The site on LptE, an LPS-assembly lipoprotein from a Gammaproteobacteria bacterium, poses a problem of mixed chemistry: leucines and phenylalanines sit beside a run of acidic residues and an arginine. A binder has to cover nonpolar surface while leaving the nearby charges paired or in water.

Target sequence: MIVNSFFFRKILFLLMTCFILNSCGYELRSVTKLSNFNFDLKADETDLNLQLKDRLKEKKIFSNASQDVPQIKITILNHSIERFVGSIGRAARTTQVRLDYKLSYQLEINDEPPRIEIFEDSSYIDFNQADLLSFEDEIELMTRVFINKALRNLEFKIFRSLNEAK

Starting minibinder, 88 residues: SLEDLILRVVRAASPRVKKLTIRLMEYAYEMGIPDELIKKNYIKLFKRVAREHPNLRREAEEIVRRLERMSPKDVVRLMERVVEVLQQ

This is the structural model for those sequences.
């Protein structure tokens, strides 16, 4: 009887641990159905805007969707990454650089009035004077990360707006 | 000349290589990076070009060999002229 009680508790604890491990997947959080909308993107042909457009094309967002899907118009107002000294060691040597990402845009869903949306994020990158190529490679990688986060944020804003309009 | 060789390789490689060539010199001025480290970074750049651009490998390896024999100060002076021409 006592052995059955300890054994049962051990099994329950193990099962709960498995559930926790299985539910710790950040790839399951994304609302992935941008391809279910009709998108019209207006943006200047800057490097960042071209990367954003390419990422949207990879999600097949500009495909000919059914006429019964929501119409989404996006006009990019500001899209930038700024670099700042993020950390200074002794003798005022830069040891980290902070990247500040900003995307501001006008969002228009169907015939609703347009509204201004802003996404901002920051990240630190190690700075090493002996390996500036790796530093520039990390900036390129982080640029892709920022754009992916901005698109996830856009997906949630669209989804929320569509639910509120019901 | 070495300057001409570098210009041909940078222009033939990719827009990214041209951007990095310019950015390394900008860091030299903005951050006060020692000449020895700037030379090291440019050698790394042309080693990357040799690896990633097989059609330019011989030229990029020649650039590496010639930069390795130069003093850091002379490498910086050379690359300053290269960057000036690239930004015309």
């Amino acid at each position: 009887m006592i052995v059955n009680s300890f054994f049962f508790r051990k099994i329950l604890f193990l099962l709960m641990t498995c559930f926790i491990l299985n539910s710790c997947g950040y790839e399951l959080r994304s609302v992935t159905k941008l391809s279910n909308f009709n998108f019209d993107l207006k943006a200047d042909e800057t490097d960042l805007n071209l990367q954003l457009k390419d990422r949207l094309k990879e999600k097949k967002i500009f495909s000919n969707a059914s006429q019964d899907v929501p119409q989404i118009k996006i006009t990019i107002l500001n899209h930038s990454i700024e670099r700042f000294v993020g950390s200074i060691g002794r003798a005022a040597r830069t040891t980290q650089v902070r990247l500040d990402y900003k995307l501001s845009y006008q969002l228009e869903i169907n015939d609703e009035p347009p509204r201004i949306e802003i996404f901002e994020d920051s990240s630190y990158i190690d700075f090493n004077q002996a390996d500036l190529l790796s530093f520039e490679d990390e900036i390129e990688l982080m640029t892709r990360v920022f754009i992916n986060k901005a698109l996830r944020n856009l997906e949630f804003k669209i989804f929320r707006s569509l639910n509120e309009a019901k | 000349s070495l300057e001409d060789l570098i210009l041909r390789v940078v222009r033939a490689a990719s827009p990214r290589v041209k951007k990095l060539t310019i950015r390394l010199m900008e860091y030299a001025y903005e951050m006060g990076i020692p000449d020895e480290l700037i030379k090291k970074n440019y050698i790394k750049l042309f080693k990357r070009v040799a690896r990633e651009h097989p059609n330019l490998r011989r030229e990029a390896e020649e650039i590496v060999r010639r930069l390795e024999r130069m003093s850091p100060k002379d490498v910086v002076r050379l690359m300053e002229r290269v960057v000036e021409v690239l930004q015309q």

All structures here are computed models of the complex, and all binding outcomes are predictions drawn from them. The binder initially meets the target through helix 2, helix 3 and the loop between them. Each mutant is compared with the parent sequence, meaning the best design up to that point, and only improvements are carried forward.

Predicted affinity after L to W at position 45 stands below that of the parent sequence. Both side chains reach from helix 3 to target L133, but with tryptophan present, binder L20 and R48 lose their contacts with that leucine. The bulky indole probably crowds its neighbors.

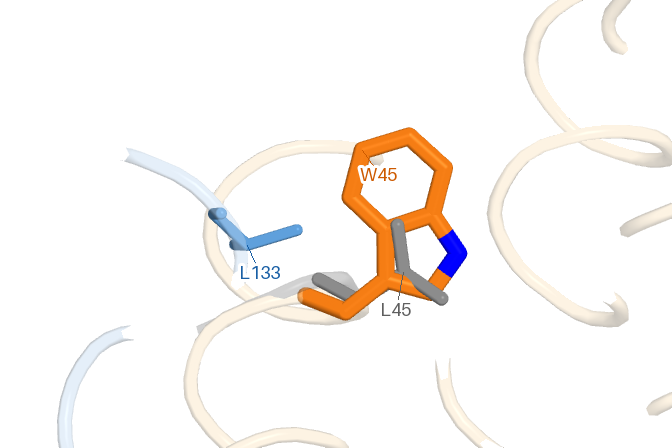
L to W at position 45 beside target L133, with the old side chain gray, the new one orange and target residues blue. These views use one predicted model apiece and draw its polar contacts as dashes; the text goes by what most predictions agree on, which may be fewer bonds.

The mutant with K to Q at position 44 is predicted to bind about as well. The helix 3 lysine hydrogen-bonds to the backbone of target A130 and pairs with target D131, whereas glutamine only grazes target L133. Those polar links appear dispensable.

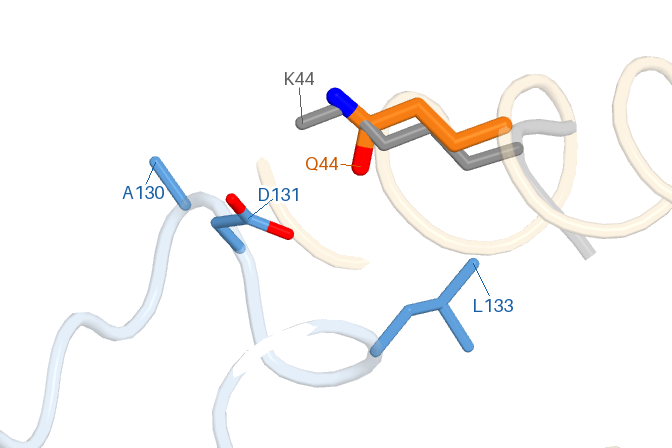
K to Q at position 44, with target A130, D131 and L133.

If you change K to A at position 40, predicted binding stays put. This helix 3 lysine only brushes target A130, so little is lost when alanine falls out of reach.

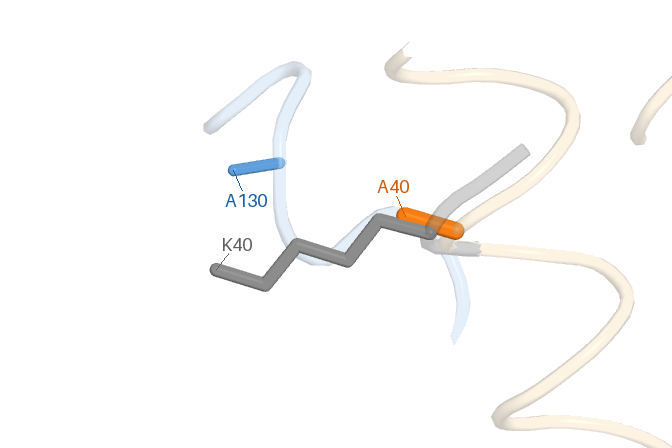
K to A at position 40, with target A130.

For M to F at position 31, the computed verdict is beneficial. Methionine, at the end of helix 2, rests on target F127, while phenylalanine also reaches target V97 and F135. The ring likely fills this hydrophobic patch more fully. Binder E30 also gains a salt bridge to target R83, and the mutant becomes the parent sequence.

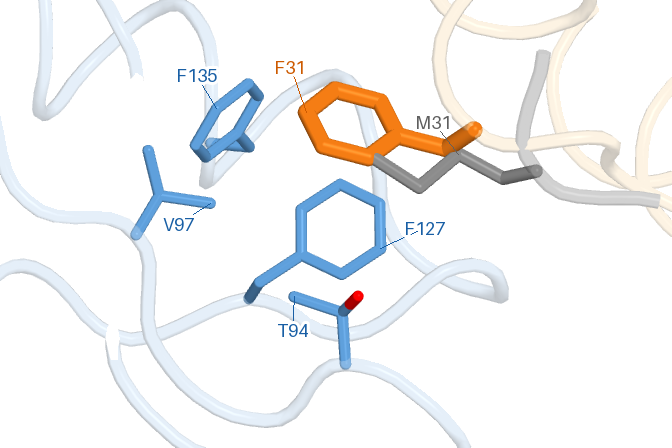
M to F at position 31, with target T94, V97, F127 and F135.

Following R to M at position 48, the target is expected to be bound about as well as by the parent sequence. The helix 3 arginine lies against target L133 and pairs with target D137, while methionine makes no lasting contact. A new salt bridge from binder K19 to target E136 may offset the loss.

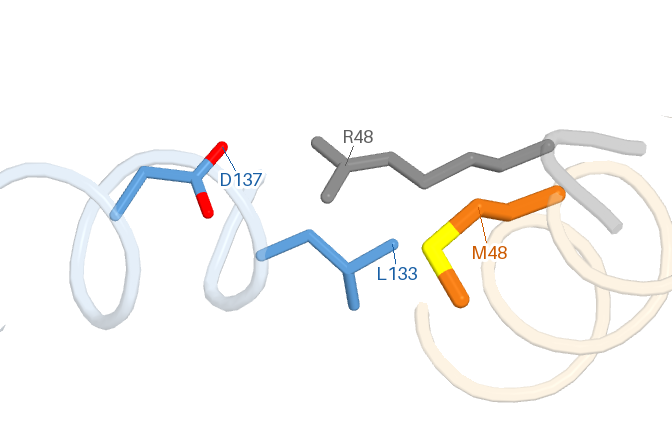
R to M at position 48, with target L133 and D137.

With E to Y at position 30 and N to Y at position 41, predicted recognition is far poorer than in the parent sequence. Binder E30 on helix 2 pairs with target R83, and binder N41 on helix 3 hydrogen-bonds to the backbone of target Q129 and L132. The mutant cannot be placed reliably on the target, so its contacts are unknown, and neither mutation can be blamed alone.

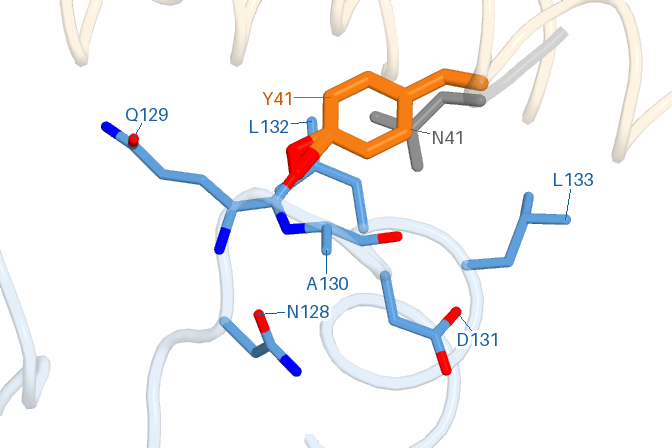
N to Y at position 41, with target residues N128 through L133.

Modelled affinity after L to F at position 20 and I to M at position 33 falls far below that of the parent sequence. Position 20 on helix 2 still touches target L133 and E136, and position 33 in the loop still touches target Q129 and L132. Binder F31, however, loses target F135. One or both replacements may disturb its seating, though the contacts hardly explain so large a drop.

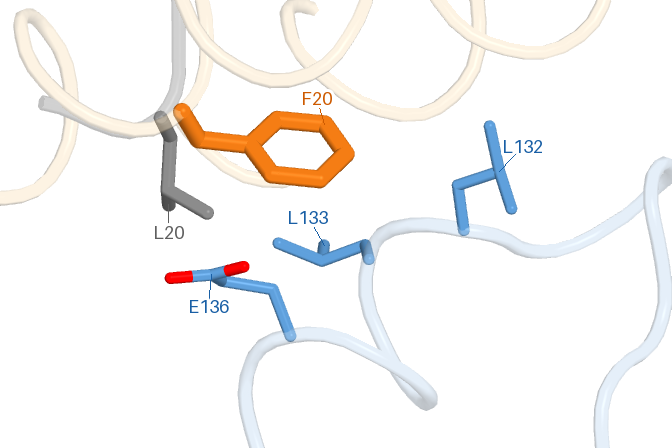
L to F at position 20, with target L132, L133 and E136.

The mutant with L to S at position 37 is expected to bind about as well. Serine keeps the contact with target Q129 and gives up target A130, suggesting that this helix 3 position needs little hydrophobic bulk.

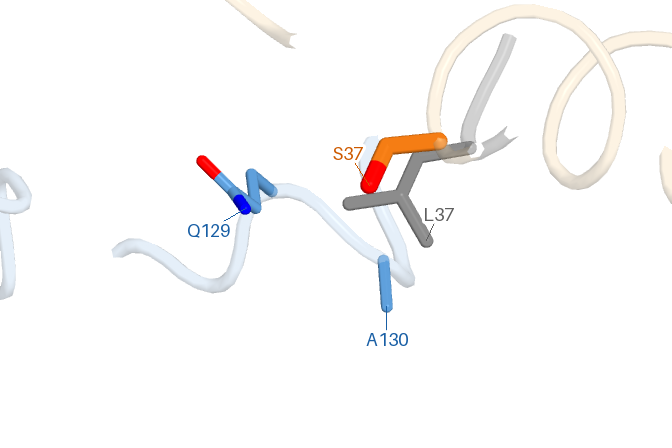
L to S at position 37, with target Q129 and A130.

If you change I to T at position 33 and R to K at position 48, computed binding holds roughly steady. Threonine keeps target Q129 but loses target L132, and lysine only skims target L133, without the salt bridge to target D137. New links from binder K19 to target E140 and from the binder F31 backbone to target Q129 may compensate.

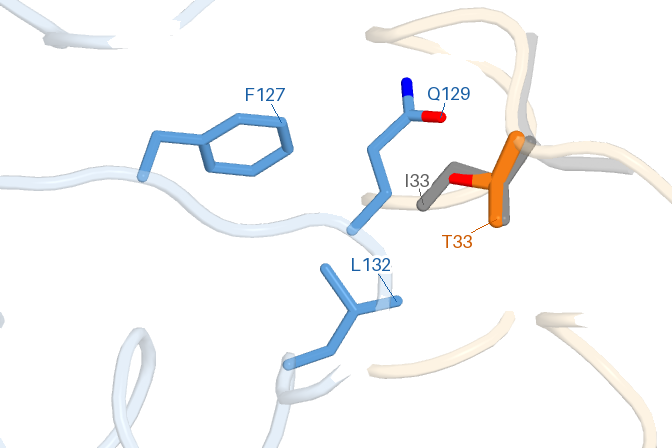
I to T at position 33, with target F127, Q129 and L132.

For K to M at position 44, the predicted effect is inconsequential. A hydrogen bond to the backbone of target A130 gives way to packing against target D131, again implying that the lysine's amino group adds little.

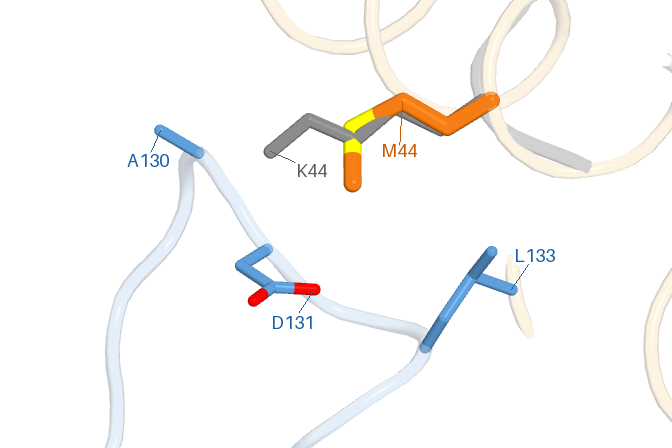
K to M at position 44, with target A130, D131 and L133.

Following I to V at position 33, the target is predicted to be bound better than by the parent sequence. Valine, one carbon smaller, keeps target Q129 and releases target L132. Meanwhile binder F31 reaches target V85, and binder E26 pairs with target R83. A smaller loop residue may let helix 2 settle against the target's strands. This mutation is carried forward.

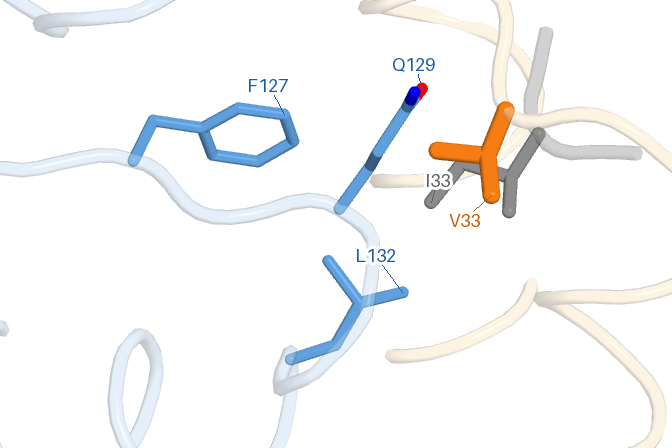
I to V at position 33, with target F127, Q129 and L132.

With F to I at position 31, modelled recognition is far poorer than in the parent sequence. The ring touches target V85, T94, V97, F127 and F135, of which isoleucine retains only F127. Hydrophobicity alone seems insufficient without the ring's reach and flat face.

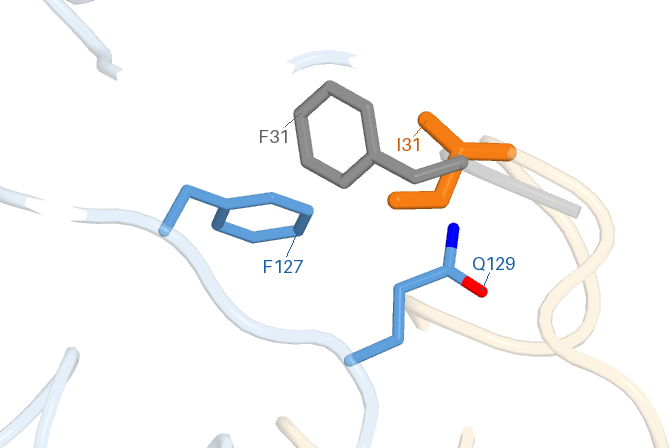
F to I at position 31, with the old binder laid onto the new pose beside target F127 and Q129.

Predicted affinity after K to I at position 44 stands about level with that of the parent sequence. Isoleucine lightly touches target A130 and L133 and cannot form the lysine's hydrogen bond or salt bridge. Competition from water may make those bonds worth little here.

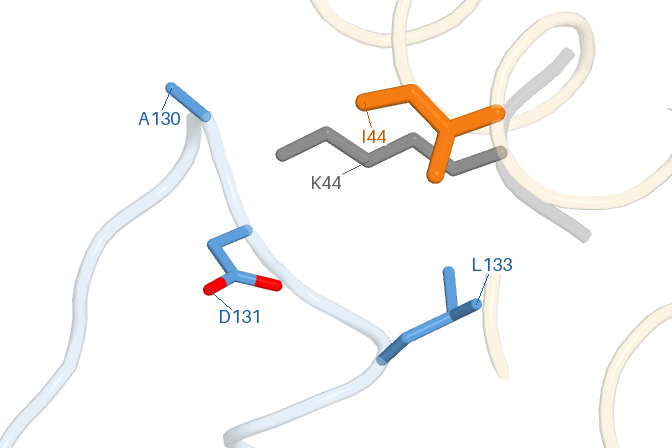
K to I at position 44, with target A130, D131 and L133.

The mutant with L to F at position 37 is computed to bind about as well. Phenylalanine lies on target Q129 and A130 just as leucine does, so the added bulk finds no new partner.

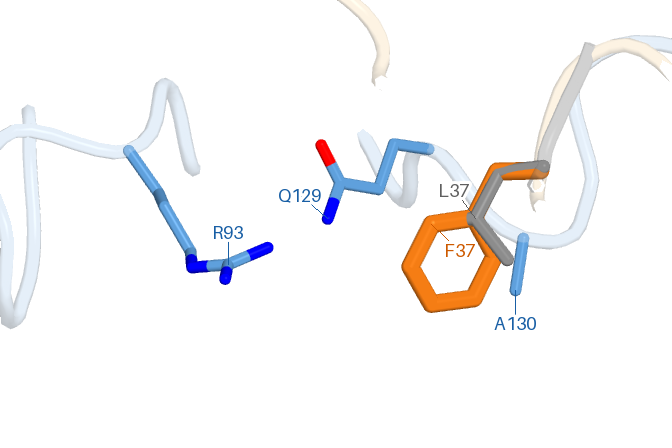
L to F at position 37, with target R93, Q129 and A130.

If you change L to F at position 24 and R to M at position 48, predicted binding goes up. Phenylalanine on helix 2 keeps target L132 and L133, perhaps covering them more broadly. Methionine touches target L133 but forgoes the salt bridge to target D137, while binder K19 switches from target D47 to E136 and E140. The mutation at 48 is neutral by itself in an earlier parent sequence, which hints at a role for binder F24, but that mutation is not tested alone. Both enter the parent sequence.

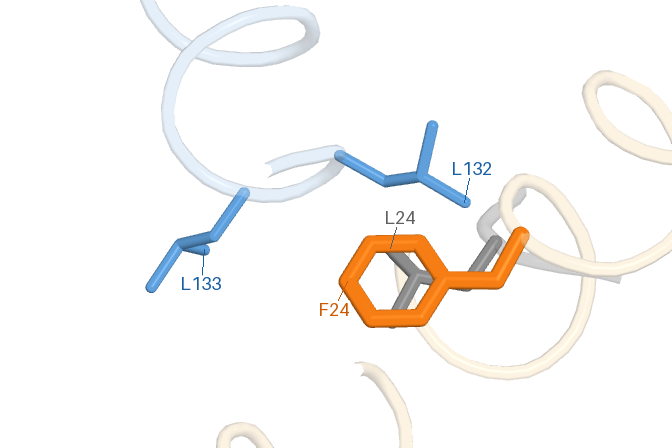
L to F at position 24, with target L132 and L133.

For V to F at position 33, the computed verdict is strongly detrimental. The ring keeps target F127 and Q129 and adds target L132, but binder K19, L20 and E26 lose their respective contacts with target E136, L133 and R83. Bulk in the loop plausibly levers helix 2 out of place.

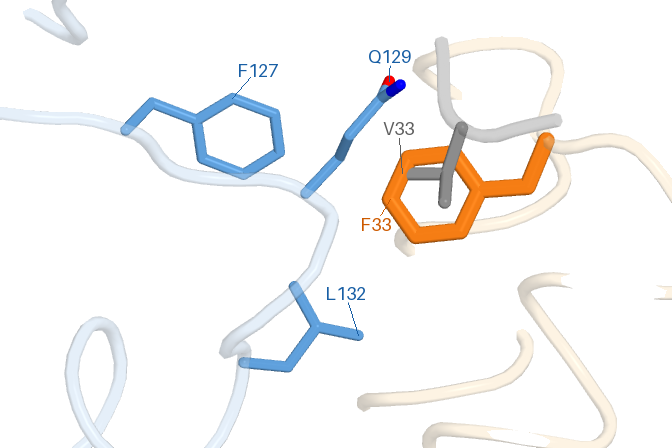
V to F at position 33, with target F127, Q129 and L132.

Following F to E at position 31, the target is expected to be bound far worse than by the parent sequence. Glutamate hydrogen-bonds to target T94 and still touches target F127, but loses the ring's packing against target R83, F84, V85, V97 and F135. Placing a charge in this largely nonpolar patch probably adds a desolvation cost.

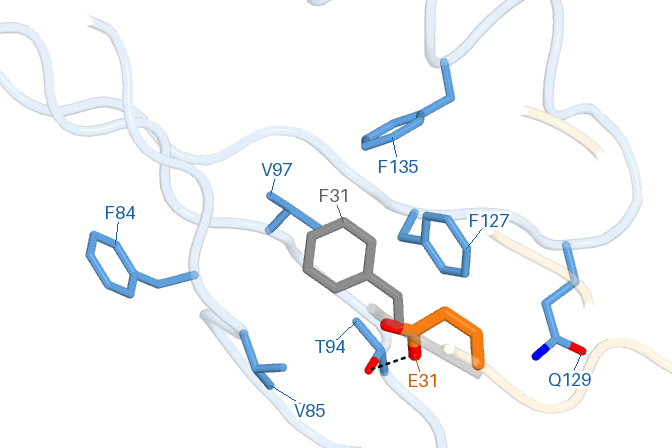
F to E at position 31, with target F84, V85, T94, V97, F127 and F135.

The best design overall combines L to F at position 24, M to F at position 31, I to V at position 33 and R to M at position 48. It is predicted to bind far better than the starting design, and its interface is modelled with confidence.

Final sequence: SLEDLILRVVRAASPRVKKLTIRFMEYAYEFGVPDELIKKNYIKLFKMVAREHPNLRREAEEIVRRLERMSPKDVVRLMERVVEVLQQ

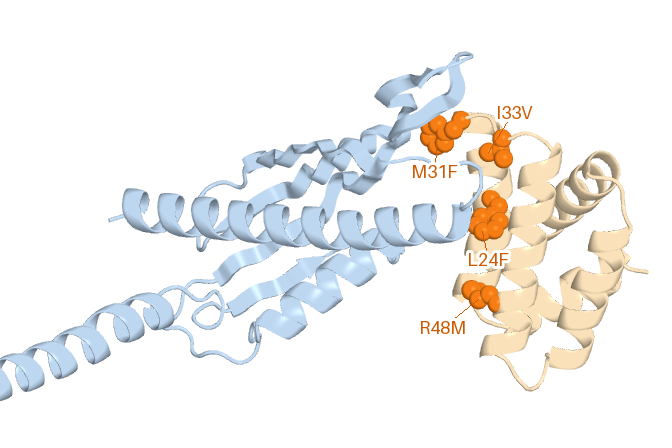
The final complex, with the target pale blue, the binder pale orange and side chains that differ from the start as orange spheres.

For this target, the predictions favor an aromatic ring at binder position 31, seated among target V85, V97, F127 and F135, with a small nonpolar residue such as valine at binder position 33. They also favor hydrophobic cover over target L132 and L133, supplied by binder F24 and M48 together with L20. Around this core, the favored design pairs binder R16, K19 and R23 with the target's acidic helix, pairs binder E26 and E30 with target R83, and keeps hydrogen bonds from binder Y27 and N41, although none of these is tested alone. Binder positions 37, 40 and 44 tolerate the replacements tried. The binder changes to avoid are isoleucine or glutamate at 31, phenylalanine at 33, tryptophan at 45, tyrosines at 30 and 41 together, and phenylalanine at 20 combined with methionine at 33.